The target was a YraN family protein from Alicyclobacillus: MSTRGGGSRAALGKLGETFACQYLQRSLGWSIYATNWRCKSGELDIVAVDGDWLVVVEVKTRSNQAYGTPLEAVHLQKVRRLRRTVAEFLSGAAPALRRALDVRFDVIGLYVRKGTVTHVEHIRHAVEAV

The starting binder was a nanobody, numbered here sequentially along the chain: QVQLQESGGGLVQAGGSLRLSCAASGNISSINLMGWYRQAPGKERELVAGIFDNGSTKYADSVKGRFTISRDNAKNTVYLQMNSLKPEDTAVYYCAVVKSPGGYTGGNNEYWGQGTQVTVSS

Predicted complex (target, then binder):
């Protein structure tokens, strides 16, 4: 039986973020700089370093029933909010990083069945500059 | 929480070399970036070279091929070898260390040295 209520989605989201950090660190060798960073403009799920890139990673966790459907592109309004939030992150929390790195946005989609991640989808440069 | 001790600056003729050192002590876990920045009079502070915890490096275009950053993990020390120095390299050089913050943070995770003067005479 599928679960009901928001608690199930919150647990699924936390599982996905934990898995994504491990995937980035252990499988890709990235450095995790921050997780769940928040300000009044918004929040950043994962901030990581990959070579010359400061990578802002959005994590989307989905139940197994969503497997085979397209992983959603980042909507234009969310792109604008993310850019403001990253600017605040770099100005207030990490000004030395601002002078060191170029910024990129990635999306990780995770498909979970019975508490286990079954599939990983990683879209690099998921938001392109116009 | 992190103390930085810089050394190695001074006066040198154009074409010469200097080696800067920066030793980090205190709470040095979770360091993501160690690097060198410089500031000439009337100019903004700029990155010279950085080394990340995964070993990758980044250099300012103006110093590529002349400067080399390296790290001695046993001594928690970062070095900047500066070769083929030019008068334009004259500046105060600052060591910086950036730690990885966890979760939401409004606090400071960057630590800076007091600076060491490098003067390159023509």
């Amino acid at each position: 039986m599928s679960t009901r209520g928001g608690g199930s989605r919150a647990a699924l989201g936390k599982l996905g973020e934990t898995f994504a950090c491990q995937y980035l660190q252990r499988s890709l060798g990235w450095s995790i700089y921050a997780t769940n960073w928040r300000c009044k403009s918004g929040e950043l799920d994962i901030v990581a370093v990959d070579g010359d890139w400061l990578v802002v990673v959005e994590v989307k966790t989905r139940s197994n029933q969503a497997y085979g459907t397209p992983l959603e592109a980042v909507h234009l309004q969310k792109v604008r909010r993310l850019r403001r939030t990253v600017a605040e992150f770099l100005s207030g929390a990490a000004p030395a990083l601002r002078r060191a790195l170029d910024v990129r946005f990635d999306v990780i989609g995770l498909y979970v069945r019975k508490g286990t991640v079954t599939h990983v989808e990683h879209i690099r440069h998921a938001v392109e500059a116009v | 929480q992190v103390q930085l001790q810089e050394s190695g600056g001074g006066l040198v003729q154009a074409g010469g070399s200097l080696r800067l050192s920066c030793a980090a002590s205190g709470n040095i876990s979770s360091i993501n970036l160690m690097g060198w920045y410089r500031q000439a009079p009337g100019k903004e502070r700029e990155l010279v070279a950085g080394i990340f915890d995964n070993g990758s490096t980044k250099y300012a275009d103006s110093v590529k091929g002349r400067f080399t950053i390296s790290r001695d993990n046993a001594k928690n020390t970062v070095y900047l070898q500066m070769n083929s120095l030019k008068p334009e390299d004259t500046a105060v050089y600052y060591c910086a260390v950036v730690k990885s913050p966890g979760g939401y943070t409004g606090g400071n995770n960057e630590y800076w040295g007091q600076g060491t003067q490098v003067t390159v005479s023509s």

All structures and binding outcomes below were predicted by computation, and none was measured.

The first design was D53E/K58F, in CDR2. The starting nanobody had no reliable placement on the target, so its residues had no contacts to assign. In a word, the prediction was worse. The variant could not be placed either, leaving no structural explanation, and the start remained the running best.

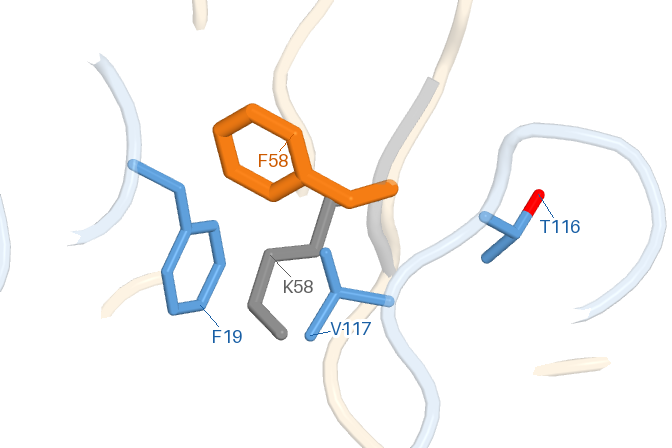
K58F near target F19, T116 and V117, with the old binder overlaid on the new pose (old side chain gray, new orange, target residues blue). Only one of the repeated predictions is pictured each time, with dashes for its possible hydrogen bonds; a bond that most other predictions lack is treated as absent in the text.

V98Y/Y104D changed two CDR3 residues, again with no known partners. The variant was predicted to lower affinity. Its position on the target stayed uncertain, so I could blame neither edit in particular.

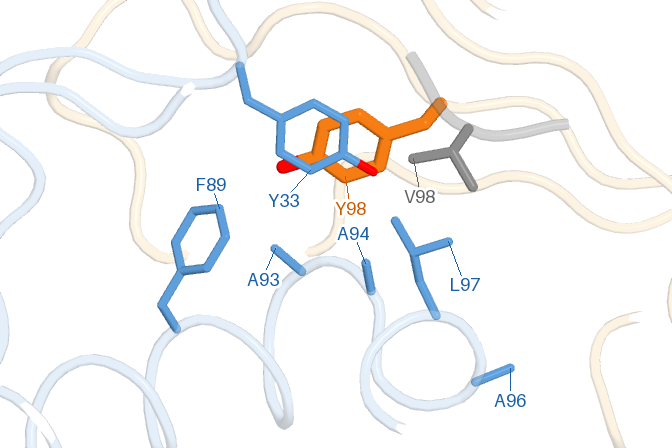
V98Y with target Y33, F89, A93, A94, A96 and L97.

F52Y/D53I altered adjacent CDR2 residues of the same unplaced nanobody. According to the prediction, it bound worse than the running best. No trustworthy binding mode emerged to show why.

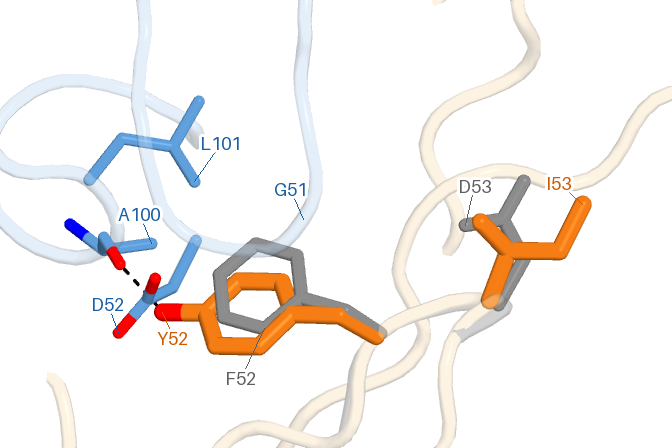
F52Y/D53I near target G51, D52, A100 and L101, with the old binder overlaid on the new pose.

L33Y/N109D paired a CDR1 edit with one in CDR3. It probably made little difference to modelled binding, and the start was kept. The new tyrosine did lie against target L97 and A100, and the aspartate grazed target A93, but these contacts brought no clear net gain.

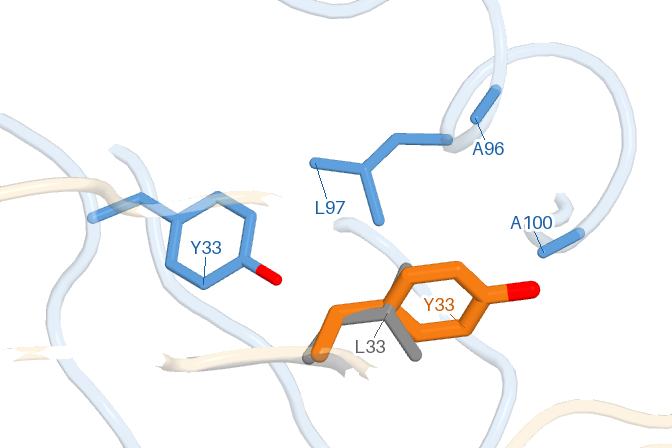
Binder edit L33Y with target Y33, A96, L97 and A100.

Binding was next computed for N54D, which turned a CDR2 amide of unknown contacts into an acid. The edit hurt predicted binding. With the complex still unresolved, I could not say what the charge had met.

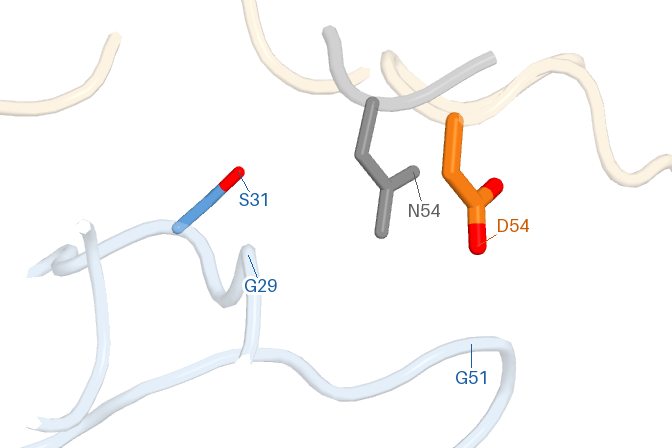
N54D with target G29, S31 and G51.

N32L replaced a CDR1 asparagine, likewise without assigned partners, with a similarly sized hydrophobic residue. My one-word summary of the prediction was better. The nanobody now took a definite position, with its L32 against target Y33 and L97. Leucine likely suited this nonpolar patch between a strand and a helix, where an amide would have had to shed water for little return. This became the running best.

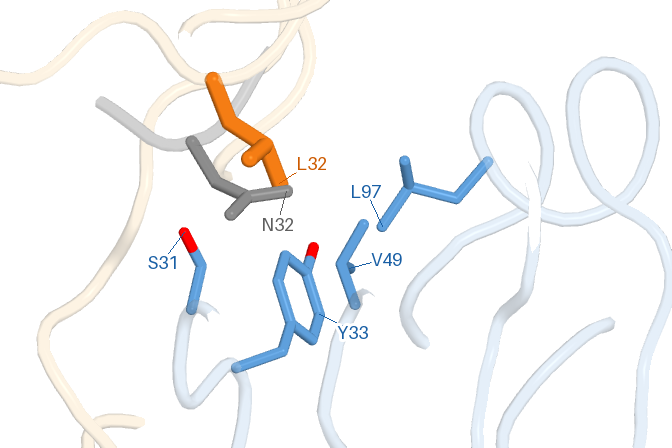
N32L with target S31, Y33, V49 and L97.

L32Q/Y104R changed that leucine on target Y33 and L97, along with a CDR3 tyrosine that only brushed target T35. The variant was computed to lower affinity sharply, and it no longer had a dependable placement. I suspected the return of an amide to the hydrophobic patch, though the arginine could have contributed.

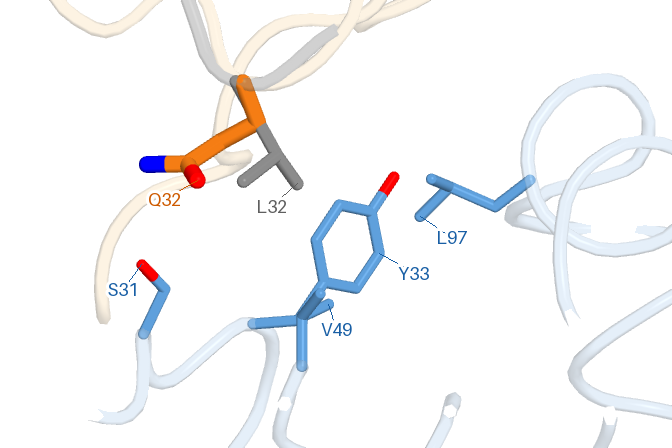
L32Q overlaid on the earlier design's pose, with target S31, Y33, V49 and L97.

F52L/K58E replaced a phenylalanine resting on target L101 and a lysine that lay along target A100 and hydrogen-bonded to its backbone. The prediction had it binding far worse than the running best. Again the binding mode dissolved. A smaller hydrophobic surface and a reversed charge near target D52 were both plausible causes.

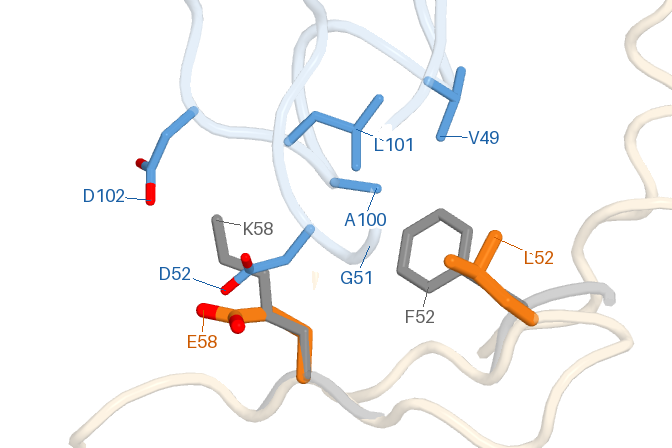
F52L/K58E overlaid on the earlier design's pose, with target V49, D52, A100, L101 and D102.

G103L added a side chain to a CDR3 glycine in glancing contact with target I32 and Y33. It probably impaired binding, going by the model. The leucine did pack against target I32, so contacts alone did not explain the loss; perhaps the loop needed glycine's flexibility.

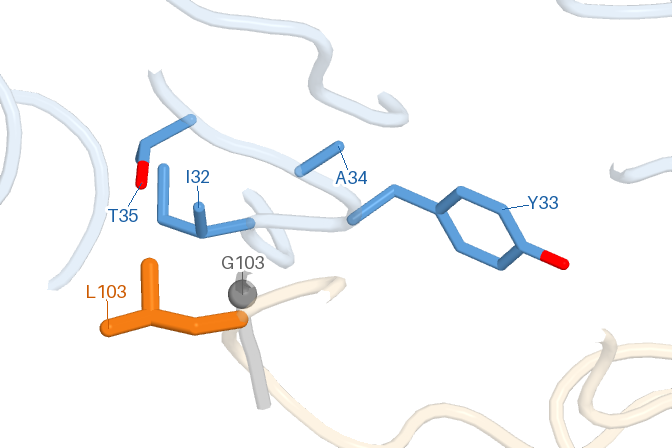
G103L with target I32, Y33, A34 and T35.

S56N/P101L changed a CDR2 serine with no consistent partner and a CDR3 proline sitting on target Y33. When binding was computed, the pair helped, and it became the running best. Binder N56 stayed unengaged, whereas binder L101 covered target Y33 and A34 and made a main-chain hydrogen bond with that tyrosine. Proline lacks a backbone NH, so replacing it plausibly helped CDR3 pair with the target strand, although the edit was never tested alone. Elsewhere, binder L32 and D53 reached target S31 and binder F52 met target V49, while binder K58 lost its bond to target A100.

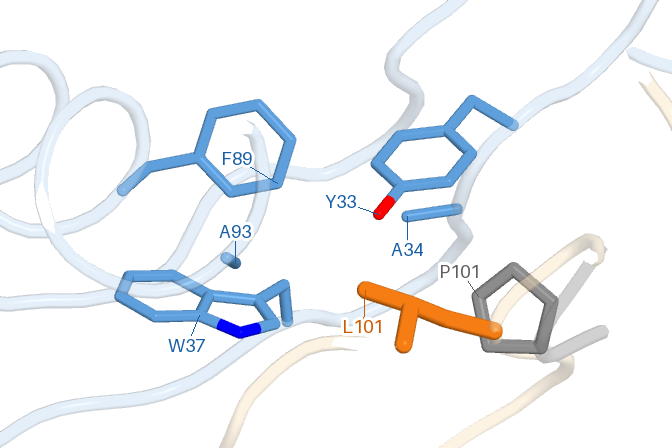
P101L with target Y33, A34, W37, F89 and A93, the old binder overlaid on the new pose.

S29F/S100I replaced two serines, the first without a lasting target contact and the second hydrogen-bonded to the backbone of target I32. Put in a word, the computed result was better, and both edits were carried forward. Binder F29 found no regular partner, but I100 leaned on target Y33. Binder K58 regained its bond to target A100, and binder L32 left target S31. Further burial of the tyrosine seemed the likeliest benefit, without excluding a role for the phenylalanine.

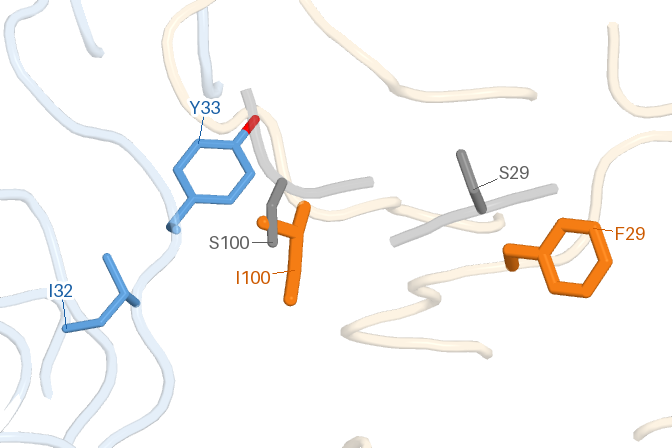
S29F/S100I with target I32 and Y33.

G102V edited the CDR3 glycine whose backbone hydrogen-bonded to those of target Y33 and T35. The prediction classed this variant as affinity-lowering. Valine held no persistent contact, and binder L32, T105 and N108 lost their packing on target V49, W37 and A93, respectively. New contacts elsewhere, including binder Y104 on target R38, evidently did not compensate. The branched side chain probably disfavored the conformation needed for backbone pairing.

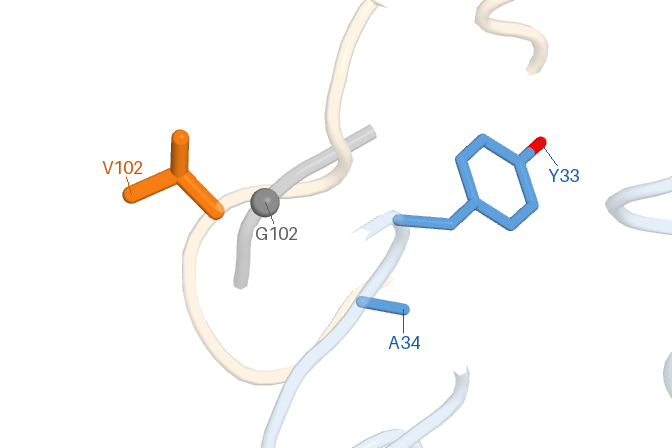
G102V with target Y33 and A34.

K58T/T105F changed the lysine, which by now formed a salt bridge with target D52 besides holding A100, and a CDR3 threonine lying on target W37. According to the prediction, it bound far worse than the running best. Binder T58 managed only a hydrogen bond to target D52. Binder F105 still met the tryptophan and N109 gained a bond to target Y33, but binder G102 lost its strand pairing. Either losing the long, charged side chain or distorting CDR3 with a bulky ring could have been responsible.

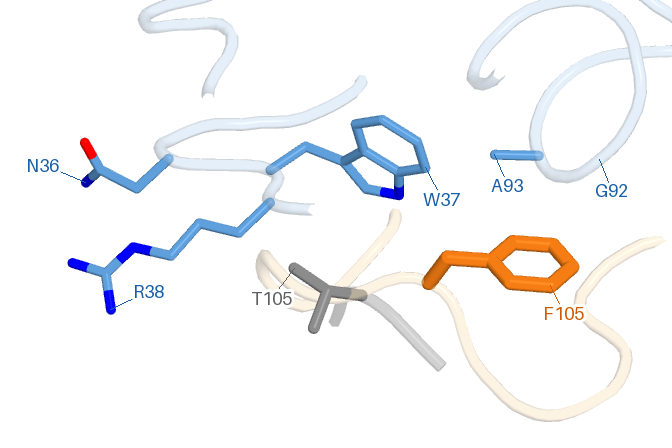
T105F with target N36, W37, R38, G92 and A93.

D53Y/G103A replaced an aspartate hydrogen-bonded to target S31 and a glycine just within reach of target T35. The pair was expected to impair binding severely. The tyrosine found no stable partner, while the alanine stayed as marginal as the glycine. The lost hydrogen bond was the visible cost, but after G103L I could not assume the alanine was harmless.

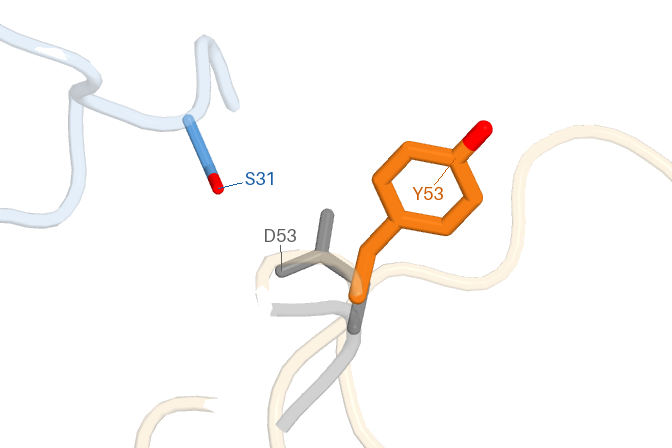
D53Y with target S31.

L32R/I100T altered two binder residues packed around target Y33, the leucine also touching target V49 and L97. On evaluation, the pair hurt predicted binding badly, and no credible placement remained. Putting a charge and a hydroxyl into this hydrophobic cluster likely broke it up, though their shares could not be separated.

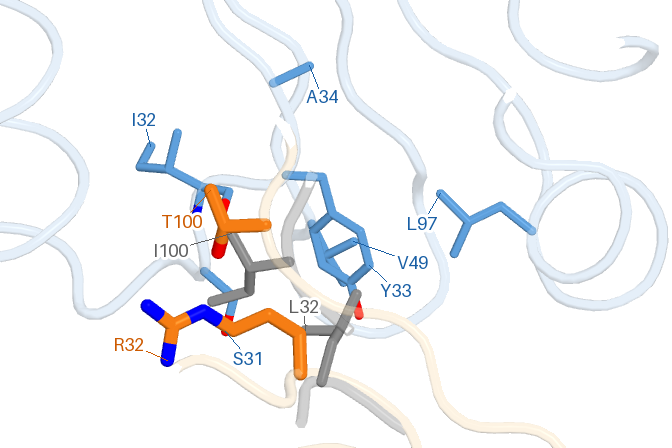
L32R/I100T with target S31, I32, Y33, A34, V49 and L97.

N108D/E110Q swapped amide and acid at two CDR3 positions. Binder N108 had bonded to the backbone of target G92 and touched A93 and P95; binder E110 had rested on target P95 and A96, bonding to the latter's backbone. The word for this prediction was worse. The aspartate disengaged, while the glutamine bonded to the backbones of target A93 and A96. Binder N109 gained a bond to target Y33, but binder T105 left target W37. Aspartate's side chain cannot donate a hydrogen bond to a carbonyl as asparagine's can, which may have explained the loss.

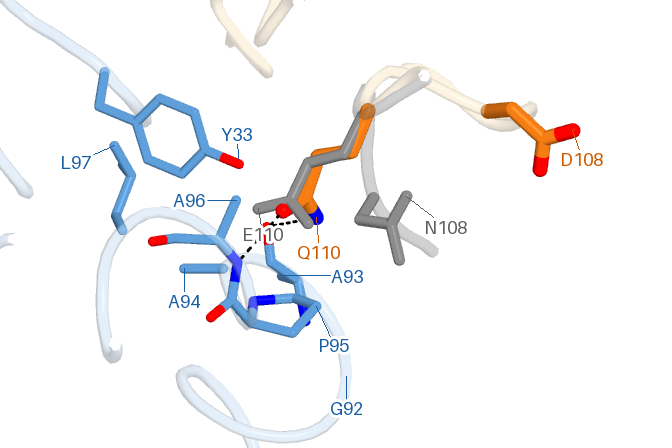
N108D/E110Q with target G92, A93, A94, P95 and A96.

The best design overall was S29F/N32L/S56N/S100I/P101L, predicted to bind far better than the start and with a confidently modelled interface: QVQLQESGGGLVQAGGSLRLSCAASGNIFSILLMGWYRQAPGKERELVAGIFDNGNTKYADSVKGRFTISRDNAKNTVYLQMNSLKPEDTAVYYCAVVKILGGYTGGNNEYWGQGTQVTVSS

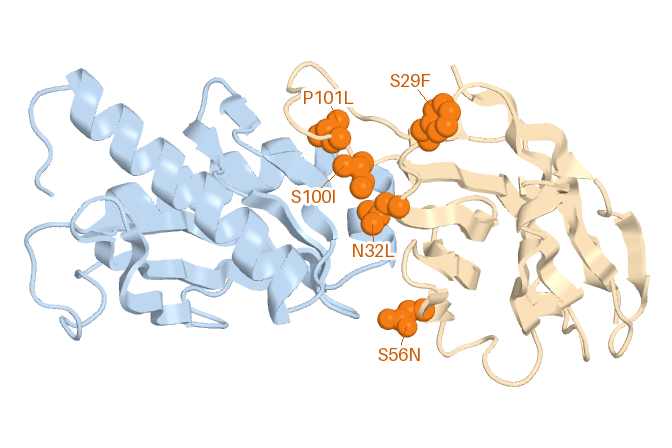
The whole final complex, with the target pale blue, the binder pale orange and side chains that differ from the start as orange spheres.

Taken together, the predictions favored a hydrophobic cluster around target Y33 and neighboring V49 and L97, supplied by binder L32, V98, I100 and L101. Of these, only leucine 32 had its benefit isolated. Beside the cluster, they favored backbone pairing of binder positions 101 and 102 with target Y33 and T35, with glycines at binder 102 and 103 and a modest threonine at 105 against target W37.

In CDR2, the preferred residues were aromatic F52 on target V49 and L101, short, polar D53 at target S31, and positively charged K58 at target D52 and A100, although that evidence came from paired edits. Binder N108 and E110, with framework Y37, R45, L47 and W112, held the largely helical target stretch from G92 to A100. Designs were predicted to bind worse when they put polar residues into the cluster, gave those glycines side chains, or gave up the CDR2 contacts or the amide at binder 108.